The target is a DUF1858 domain-containing protein from Aquificaceae. Its site is mostly helical, with an acidic stretch beside a hydrophobic surface that carries an arginine.

Target sequence: MAAVMRFSEDMPLTTLLEIAPECEEILMNYGLKKIKEDGVYEIVVPRLTIKGFITLMNLKEEQKEELVSKLEEIYNKKLSGG

The binder is an antibody Fv, starting from: VH: EVQLVESGGGLVQPGGSLRLSCAASGYTISDSNMNWVRQAPGKGLEWVGRINAKTGSTQYSGKFKGRFTISADTSKNTAYLQMNSLRAEDTAVYYCARGNRKGFFALDVWGQGTLVTVSS VL: DIQMTQSPSSLSASVGDRVTITCRSSQSILQDVFNDLLEWYQQKPGKAPKLLIYKASSLQSGVPSRFSGSGSGTDFTLTISSLQPEDFATYYCFQFNIGSSTFGQGTKVEIK

The two are predicted to dock like this:
């Protein structure tokens, strides 16, 4: 059996969203909505990790911690059978 | 056949305004980005800005400092470039160009251009 | 805004010559992530530009295979492997960036 992939800020956004699609709404609240409105979602999302998204959006430490906590909670629920 | 046709160019005095139109046919402008590009006589290409016609979101080159506004009317399948406070250096041929989503927003279809001359 | 610098600004060449044109960008946010959103355009006098290459190295439909693109990040090259009479034109690179995009200043390719 392959090892279960644990949540990491180095995780690609595409991997996160494939496993835990509900995370997209969370990301929208932290800046992904503007990327979608600009029409560049399909260029941006496939190229970013969670850490890359945080950098692109220039999130402050409190916002980063809040985002990561919300994403990790949803992701871990998906790994535990949902 | 996908086509873009610019119109609205002409002679205008410094400080004046013009509105350029880019009428699209053969595709729906809300499916892609629309760009404006200009070229002064004997000079190179200069990107002005773009719009996602579906949402109305725009981006601009910083060189224009808010004098130009891009808009779109999806019911007419037409994008617009509103130019205000025109200067002699704005004299150029103005092109619209489609940024195709499937081509990573490369400018795959261009209009013929419309000439704007700013002269007293 | 990002600056795009092309080299050379102009060149003279003969039919059958191999021609290379380079393009260098100044910077972009997450440059190593968005490292291939670079295009090449051909423009003949009195005509609109024509897309040749997108995504640094992908050939646009209908463009002859003698055109090729390479590079990533900040340094890109357009190559014409065997120059034809119809290839005498001005060539521009263009970088798509989130928020702002930029043309190079152009390279005029003239008959020797």
């Amino acid at each position: 059996m392959a090892a279960v992939m644990r949540f990491s800020e180095d995780m690609p956004l595409t991997t996160l969203l494939e496993i835990a699609p509900e995370c997209e709404e969370i990301l929208m609240n932290y800046g992904l909505k503007k990327i979608k409105e600009d029409g560049v979602y399909e260029i941006v999302v496939p190229r970013l990790t969670i850490k890359g998204f945080i950098t692109l959006m220039n999130l402050k430490e409190e916002q980063k911690e809040e985002l990561v906590s919300k994403l990790e909670e949803i992701y871990n629920k998906k790994l535990s059978g949902g | 056949e996908v086509q873009l046709v610019e119109s609205g160019g002409g002679l205008v005095q410094p400080g004046g305004s013009l509105r350029l139109s880019c009428a699209a046919s053969g595709y729906t402008i809300s499916d892609s980005n629309m760009n404006w590009v200009r070229q002064a006589p004997g000079k190179g290409l200069e990107w002005v800005g773009r719009i996602n016609a579906k949402t109305g979101s725009t981006q601009y080159s910083g060189k224009f400092k808010g004098r130009f506004t891009i808009s779109a009317d999806t019911s007419k399948n037409t994008a617009y470039l509103q130019m205000n406070s025109l200067r002699a250096e704005d004299t150029a041929v103005y092109y619209c160009a489609r940024g195709n989503r499937k081509g990573f927003f490369a400018l795959d279809v261009w209009g013929q251009g419309t000439l704007v001359t700013v002269s007293s | 805004d990002i600056q795009m610098t092309q080299s050379p600004s102009s060149l003279s060449a003969s039919v059958g010559d191999r021609v290379t044109i380079t393009c260098r960008s100044s910077q972009s946010i997450l440059q190593d992530v968005f490292n291939d959103l670079l295009e090449w355009y051909q423009q003949k006098p009195g005509k609109a530009p024509k897309l040749l290459i997108y995504k640094a190295s992908s050939l646009q439909s209908g463009v002859p295979s003698r055109f090729s693109g390479s590079g990533s990040g900040t340094d890109f090259t357009l190559t014409i492997s065997s120059l034809q009479p119809e290839d005498f034109a001005t060539y521009y690179c263009f970088q798509f960036n989130i928020g702002s995009s930029t043309f190079g200043q152009g390279t005029k390719v003239e008959i020797k």

All structures and binding outcomes here are computed, not measured. Numbering runs sequentially along each chain, and binder residues are labelled heavy or light. Initially, CDR-H2 meets target E37 and D38, CDR-H3 lies over target G39 to I43, and the light chain surrounds target V44 and R47.

## Round 1: heavy 104

Heavy F104A trims a ring that only grazes target I43 and R47. With this replacement, predicted affinity increases, and the variant becomes the running best. The alanine still brushes target I43, heavy N52 gains contact with target G39, and heavy R101 loses its salt bridge to target E42. Removing bulk that contributes little may let the loop settle more comfortably.

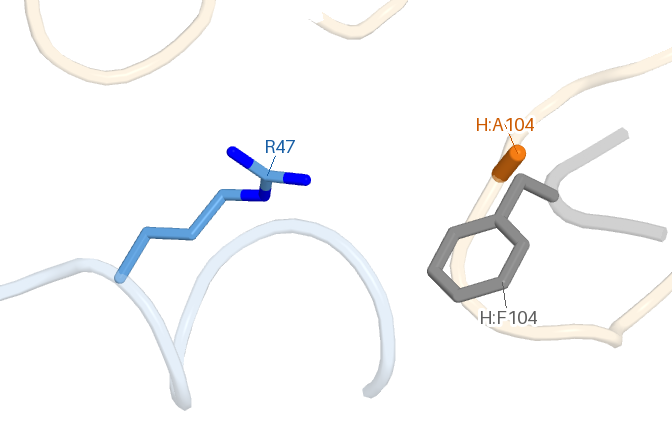
Heavy F104A near target R47, with the old side chain gray, the new one orange and the target blue. Only one of the repeated predictions is pictured each time, with dashes for its possible hydrogen bonds; the text follows the consensus of the predictions, so the two can differ.

## Round 2: heavy 33

Heavy N33L replaces an amide that hydrogen-bonds to the backbone of target D38. For the binder carrying it, modelled association is favored over the running best, so it is kept. Leucine makes only glancing contact with target D38, G39 and V40. Perhaps the old hydrogen bond does not repay the cost of stripping water from the amide.

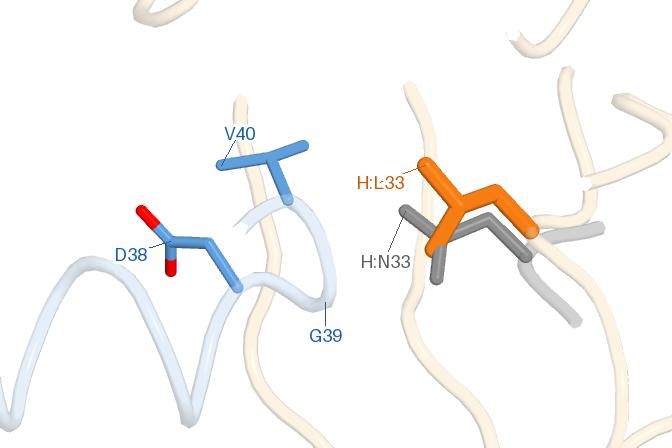
Heavy N33L beside target D38, G39 and V40.

## Round 3: CDR-H2 and CDR-L3

Heavy T55N + heavy S57H + light I98R changes a pair that hydrogen-bonds among target K34, E37 and D38, plus an isoleucine against target V40 and V44. The set is predicted to fall far short of the running best. The heavy-chain hydrogen bonds survive, but light R98 merely skims target L56. Trading hydrophobic packing for a charge is a plausible cause, though it is not isolated.

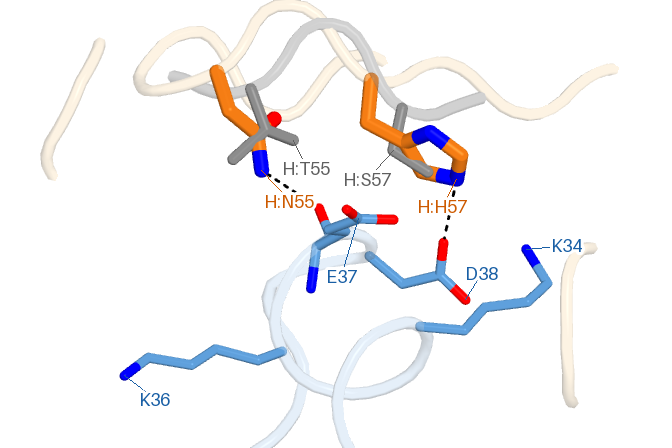
Heavy T55N + heavy S57H with target K34, K36, E37 and D38.

## Round 4: heavy 30 and 105, light 99

In heavy S30T + heavy F105L + light G99F, only the original phenylalanine has steady partners, target V40 and I43. Affinity is expected to stay put, and the running best stands. Heavy T30 and L105 make no lasting contact, while light F99 reaches target I35 and L56 and the heavy T58 backbone bonds to target K34. Gains and losses may cancel, or each may be small.

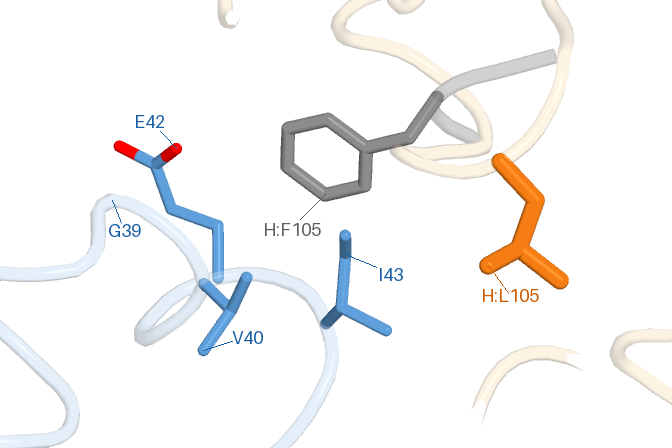
Heavy F105L with target G39, V40, E42 and I43.

## Round 5: heavy 33 and 105, light 33

Heavy L33F + heavy F105I + light V33F alters residues that respectively graze target D38 to V40, cover V40 and I43, and hold R47. Computed association is strongly disfavored relative to the running best. Heavy F33 now presses on target G39, V40 and I43, heavy I105 keeps only I43, and light F33 leaves target R47 for L48, G52, T55 and L56. The new rings may shift the fit, so more contact need not help.

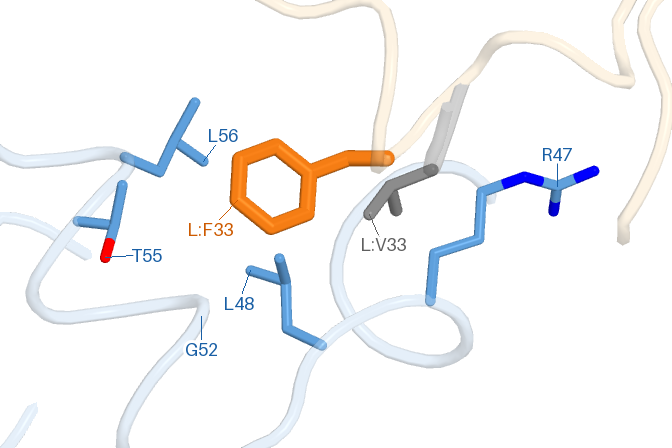
Light V33F among target R47, L48, G52, T55 and L56.

## Round 6: heavy 33 and 57, light 37

Heavy L33D + heavy S57I + light L37H replaces the leucine near target D38, a serine bonded to target K34 and D38, and a leucine against target I43 and R47. In the prediction, this set badly underperforms the running best. No reliable bound arrangement emerges. An acid near target D38, a missing hydroxyl and poorer hydrophobic cover are all suspects.

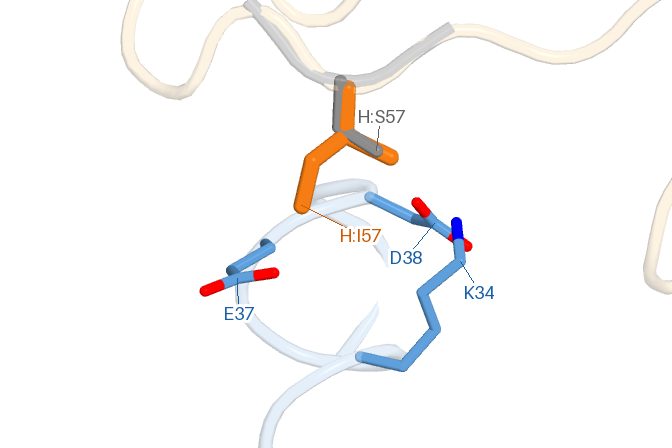
Heavy S57I, overlaid on the earlier pose, with target K34, E37 and D38.

## Round 7: heavy 33

Heavy L33Q swaps out the leucine skirting target D38, G39 and V40. With glutamine there, predicted affinity decreases. It bonds to the backbone of target D38, as the original asparagine does. Both amides make that bond and both trail leucine, suggesting that nonpolar character is worth more here.

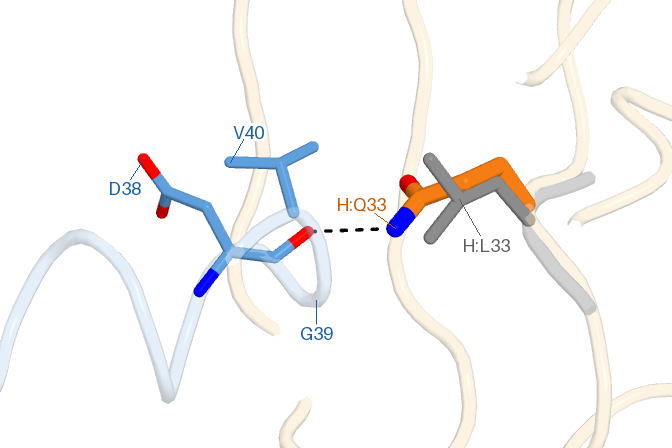
Heavy L33Q beside target D38, G39 and V40.

## Round 8: light 33

Light V33I enlarges a valine that rests on target R47 and bonds to it through the backbone. Modelled association is on par with the running best, which keeps valine. Isoleucine preserves both interactions and adds target L48, while light I98 slips off target V44, apparently an even trade.

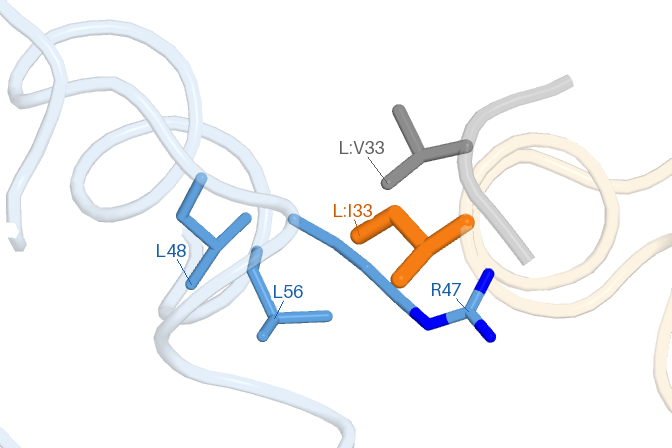
Light V33I with target R47, L48 and L56.

## Round 9: light 30, 37 and 96

Light L30R + light L37T + light F96Y changes side chains lying, respectively, on target T55 and L56, on I43 and R47, and on V40. The set is predicted to trail the running best by a wide margin. The complex cannot be placed with confidence. Each replacement adds polarity against a largely hydrophobic surface, which may explain the drop.

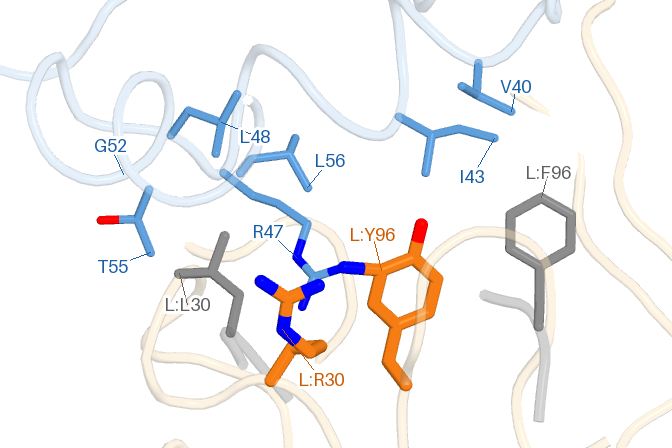
Light L30R + light F96Y with target V40, I43, R47, T55 and L56.

## Round 10: heavy 55, 104 and 105

Heavy T55K + heavy A104V + heavy F105R replaces a threonine bonded to the target E37 backbone, an alanine grazing target I43, and the ring on target V40 and I43. Affinity is expected to fall sharply. Lysine loses the bond, valine adds little, and arginine turns to target G39. Light V33 also loses its bond to target R47. Positive charge evidently is not enough, even near an acidic stretch.

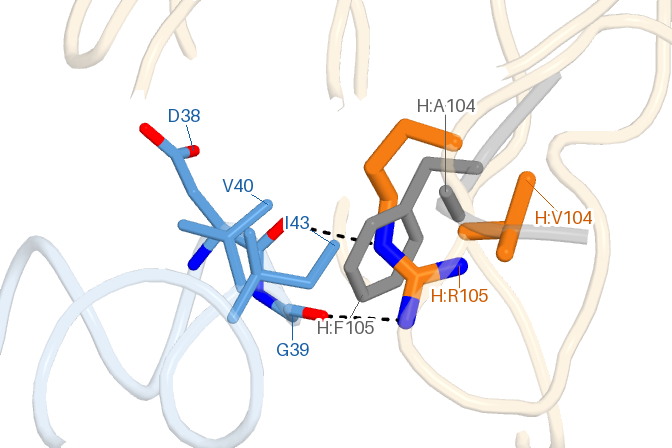
Heavy A104V + heavy F105R with target D38, G39, V40 and I43, the old binder overlaid on the new pose.

## Round 11: light 55

Light K55Q removes a positive charge close to target R47. For this binder, computed association is level with the running best, and lysine stays. Glutamine hardly reaches the arginine. Any repulsion is probably mild, perhaps offset by the salt bridge from light D36 to target R47.

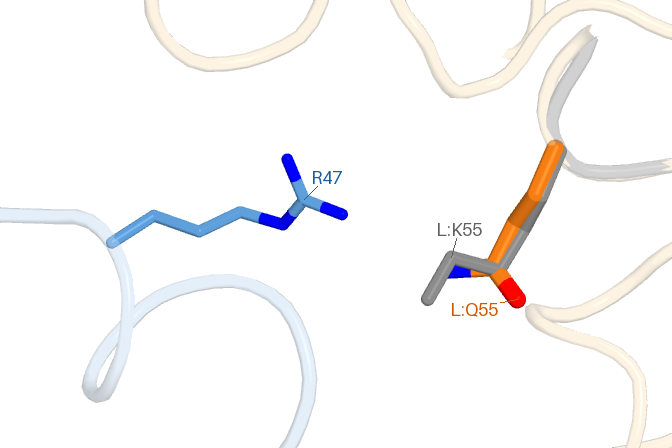
Light K55Q beside target R47.

## Round 12: heavy 57

Heavy S57D replaces the serine that bonds to target K34 and D38 and leans on E37. It is predicted to underperform the running best severely, with no dependable bound structure. The likely reason is that aspartate cannot donate the serine's hydrogen bond and pushes negative charge toward the target's acids.

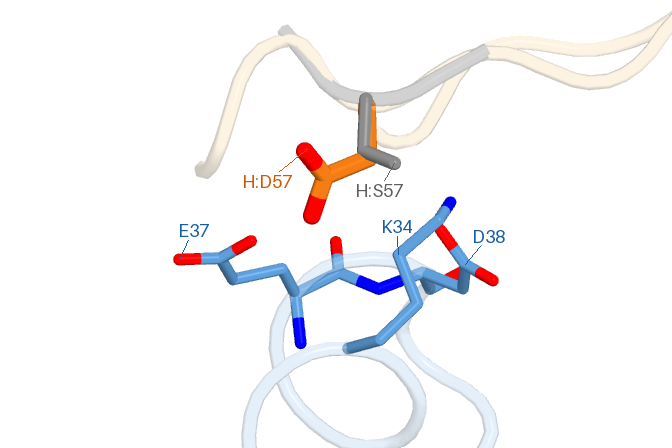
Heavy S57D, overlaid on the earlier pose, with target K34, E37 and D38.

## Round 13: heavy 105

Heavy F105V shrinks the side chain covering target V40 and I43. Predicted affinity holds about steady, and phenylalanine is retained. Valine still meets target I43, so the ring seems dispensable. This fits round 4 and hints that round 5 suffers mainly from its other replacements.

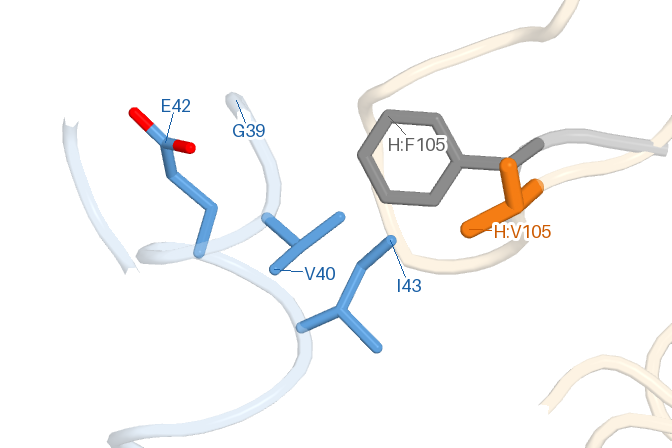
Heavy F105V with target G39, V40, E42 and I43.

## Round 14: light 34

Light F34G removes a ring nestled against target V44, R47 and L48. Modelled association is heavily disfavored relative to the running best. Glycine makes no lasting contact, light L30 loses target L56, and light V33 loses its backbone bond to target R47. The ring probably both fills this surface and braces CDR-L1, which glycine would loosen.

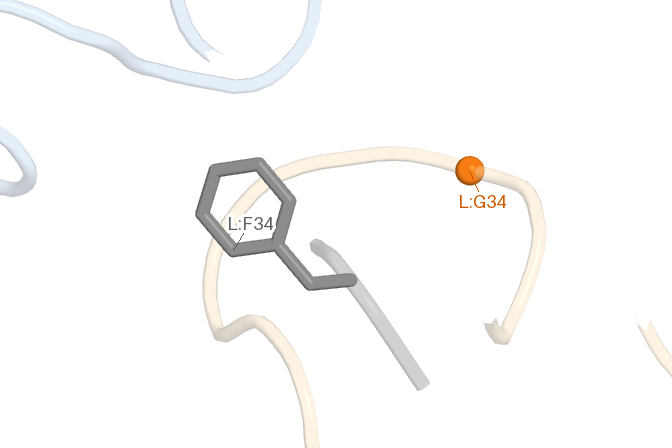
Light F34G, the old binder overlaid on the new pose, with no target residue near enough to draw.

## Round 15: light 29, 98 and 99

Light I29D + light I98V + light G99F changes an isoleucine grazing target T55, another against target V40 and V44, and a glycine with no steady partner. The set is predicted to outperform the running best and takes its place. Light D29 stays peripheral, light V98 meets target V44 and L56, and light F99 covers target L56 and M57. The heavy T58 backbone again bonds to target K34. Wider hydrophobic cover may help, but light G99F also appears in the neutral round 4, so the credit belongs to the combination.

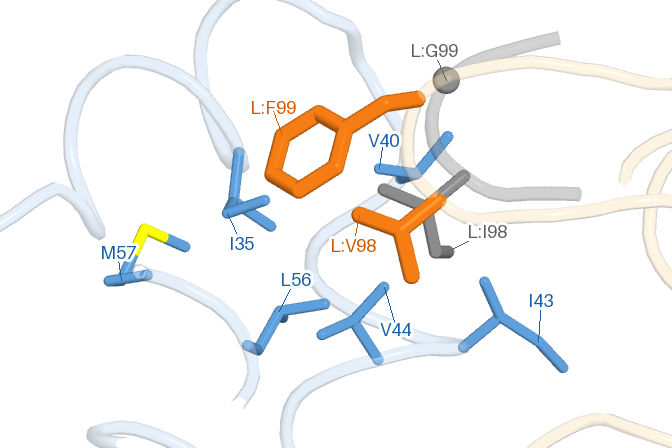
Light I98V + light G99F with target I35, V40, V44, L56 and M57.

## Round 16: heavy 101

Heavy R101K replaces an arginine that by now has regained its salt bridge to target E42. Affinity is expected to change little, and arginine stays. Lysine only brushes target G39, suggesting that the bridge contributes little, in keeping with round 1.

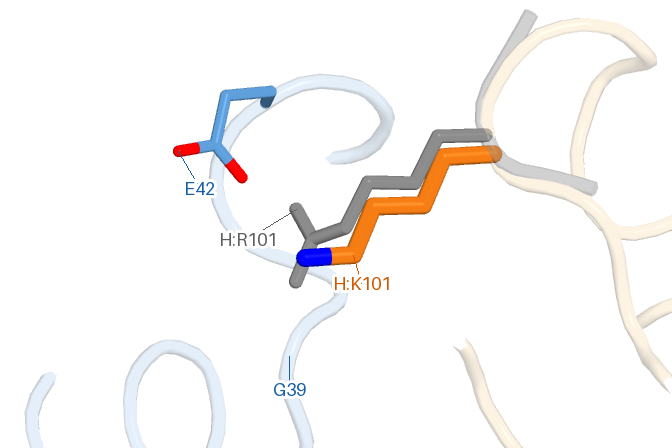
Heavy R101K near target G39 and E42.

## Round 17: heavy 33 and 55, light 37

Heavy L33N + heavy T55Q + light L37F alters the leucine skimming target D38 and V40, the threonine bonded to target E37, and the leucine on target I43 and R47. Computed association is disfavored relative to the running best. Light F37 keeps the same partners, heavy N33 has no steady one, and heavy Q55 touches target E37 without the bond. Round 2 makes the asparagine a suspect, though the others may contribute.

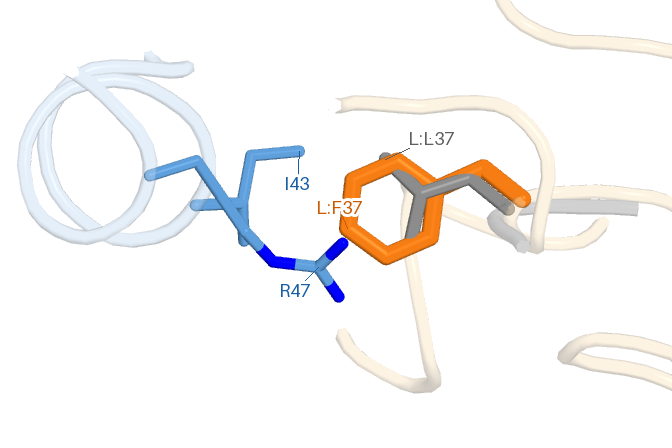
Light L37F against target I43 and R47.

## Round 18: heavy 52 and 57, light 29

Heavy N52G + heavy S57A + light D29G trims an asparagine bonded to the target E37 backbone, the serine bonded to target K34 and D38, and an aspartate near target T55. The set is predicted to finish far behind the running best. Those hydrogen bonds vanish, as does the one from heavy T58, although heavy A57 still touches target D38. Dismantling the CDR-H2 network is the likeliest cause.

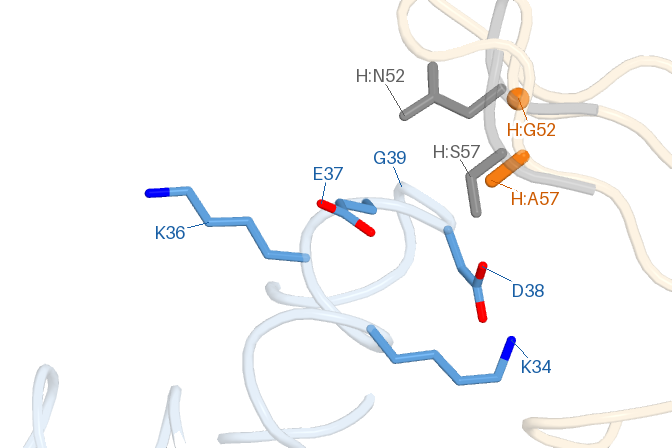
Heavy N52G + heavy S57A with target K34, E37, D38 and G39.

## What the target wants

The overall best is the round 15 design, predicted to bind far better than the start. It carries heavy N33L + heavy F104A + light I29D + light I98V + light G99F.

Final sequence: VH: EVQLVESGGGLVQPGGSLRLSCAASGYTISDSLMNWVRQAPGKGLEWVGRINAKTGSTQYSGKFKGRFTISADTSKNTAYLQMNSLRAEDTAVYYCARGNRKGAFALDVWGQGTLVTVSS VL: DIQMTQSPSSLSASVGDRVTITCRSSQSDLQDVFNDLLEWYQQKPGKAPKLLIYKASSLQSGVPSRFSGSGSGTDFTLTISSLQPEDFATYYCFQFNVFSSTFGQGTKVEIK

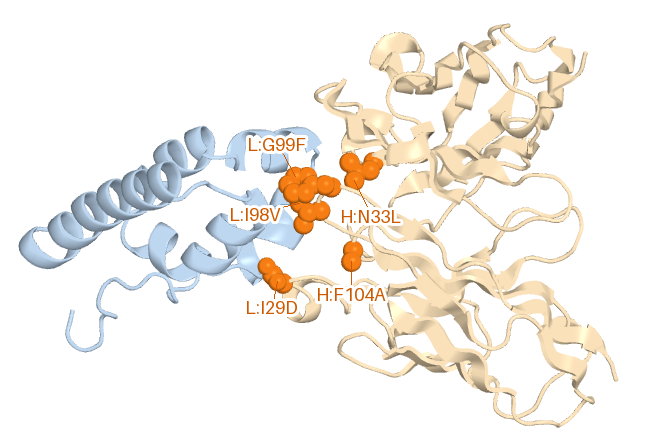
The final complex, with the target pale blue, the binder pale orange and the changed side chains as orange spheres.

Around target K34, E37 and D38, the predictions favor neutral hydrogen-bonding side chains, as at heavy N52, T55, S57 and Q59. They prefer leucine to an amide at heavy 33, and alanine to phenylalanine at heavy 104.

Across target V40 to M57, they favor hydrophobic cover from light L30, F34, L37, F96, V98 and F99, with the clearest evidence for light F34. Target R47 is held by light D36 and the backbone of light 33, where valine or isoleucine fits. Heavy 105 accepts a smaller hydrophobe, heavy 101 tolerates lysine, and light 55 tolerates glutamine.

The predictions argue against aspartate at heavy 57 and glycine at light 34. With less certainty, since these come only in combinations, they also disfavor arginine on the hydrophobic surface, aromatic rings at position 33 of either chain, and stripping the polar side chains from CDR-H2.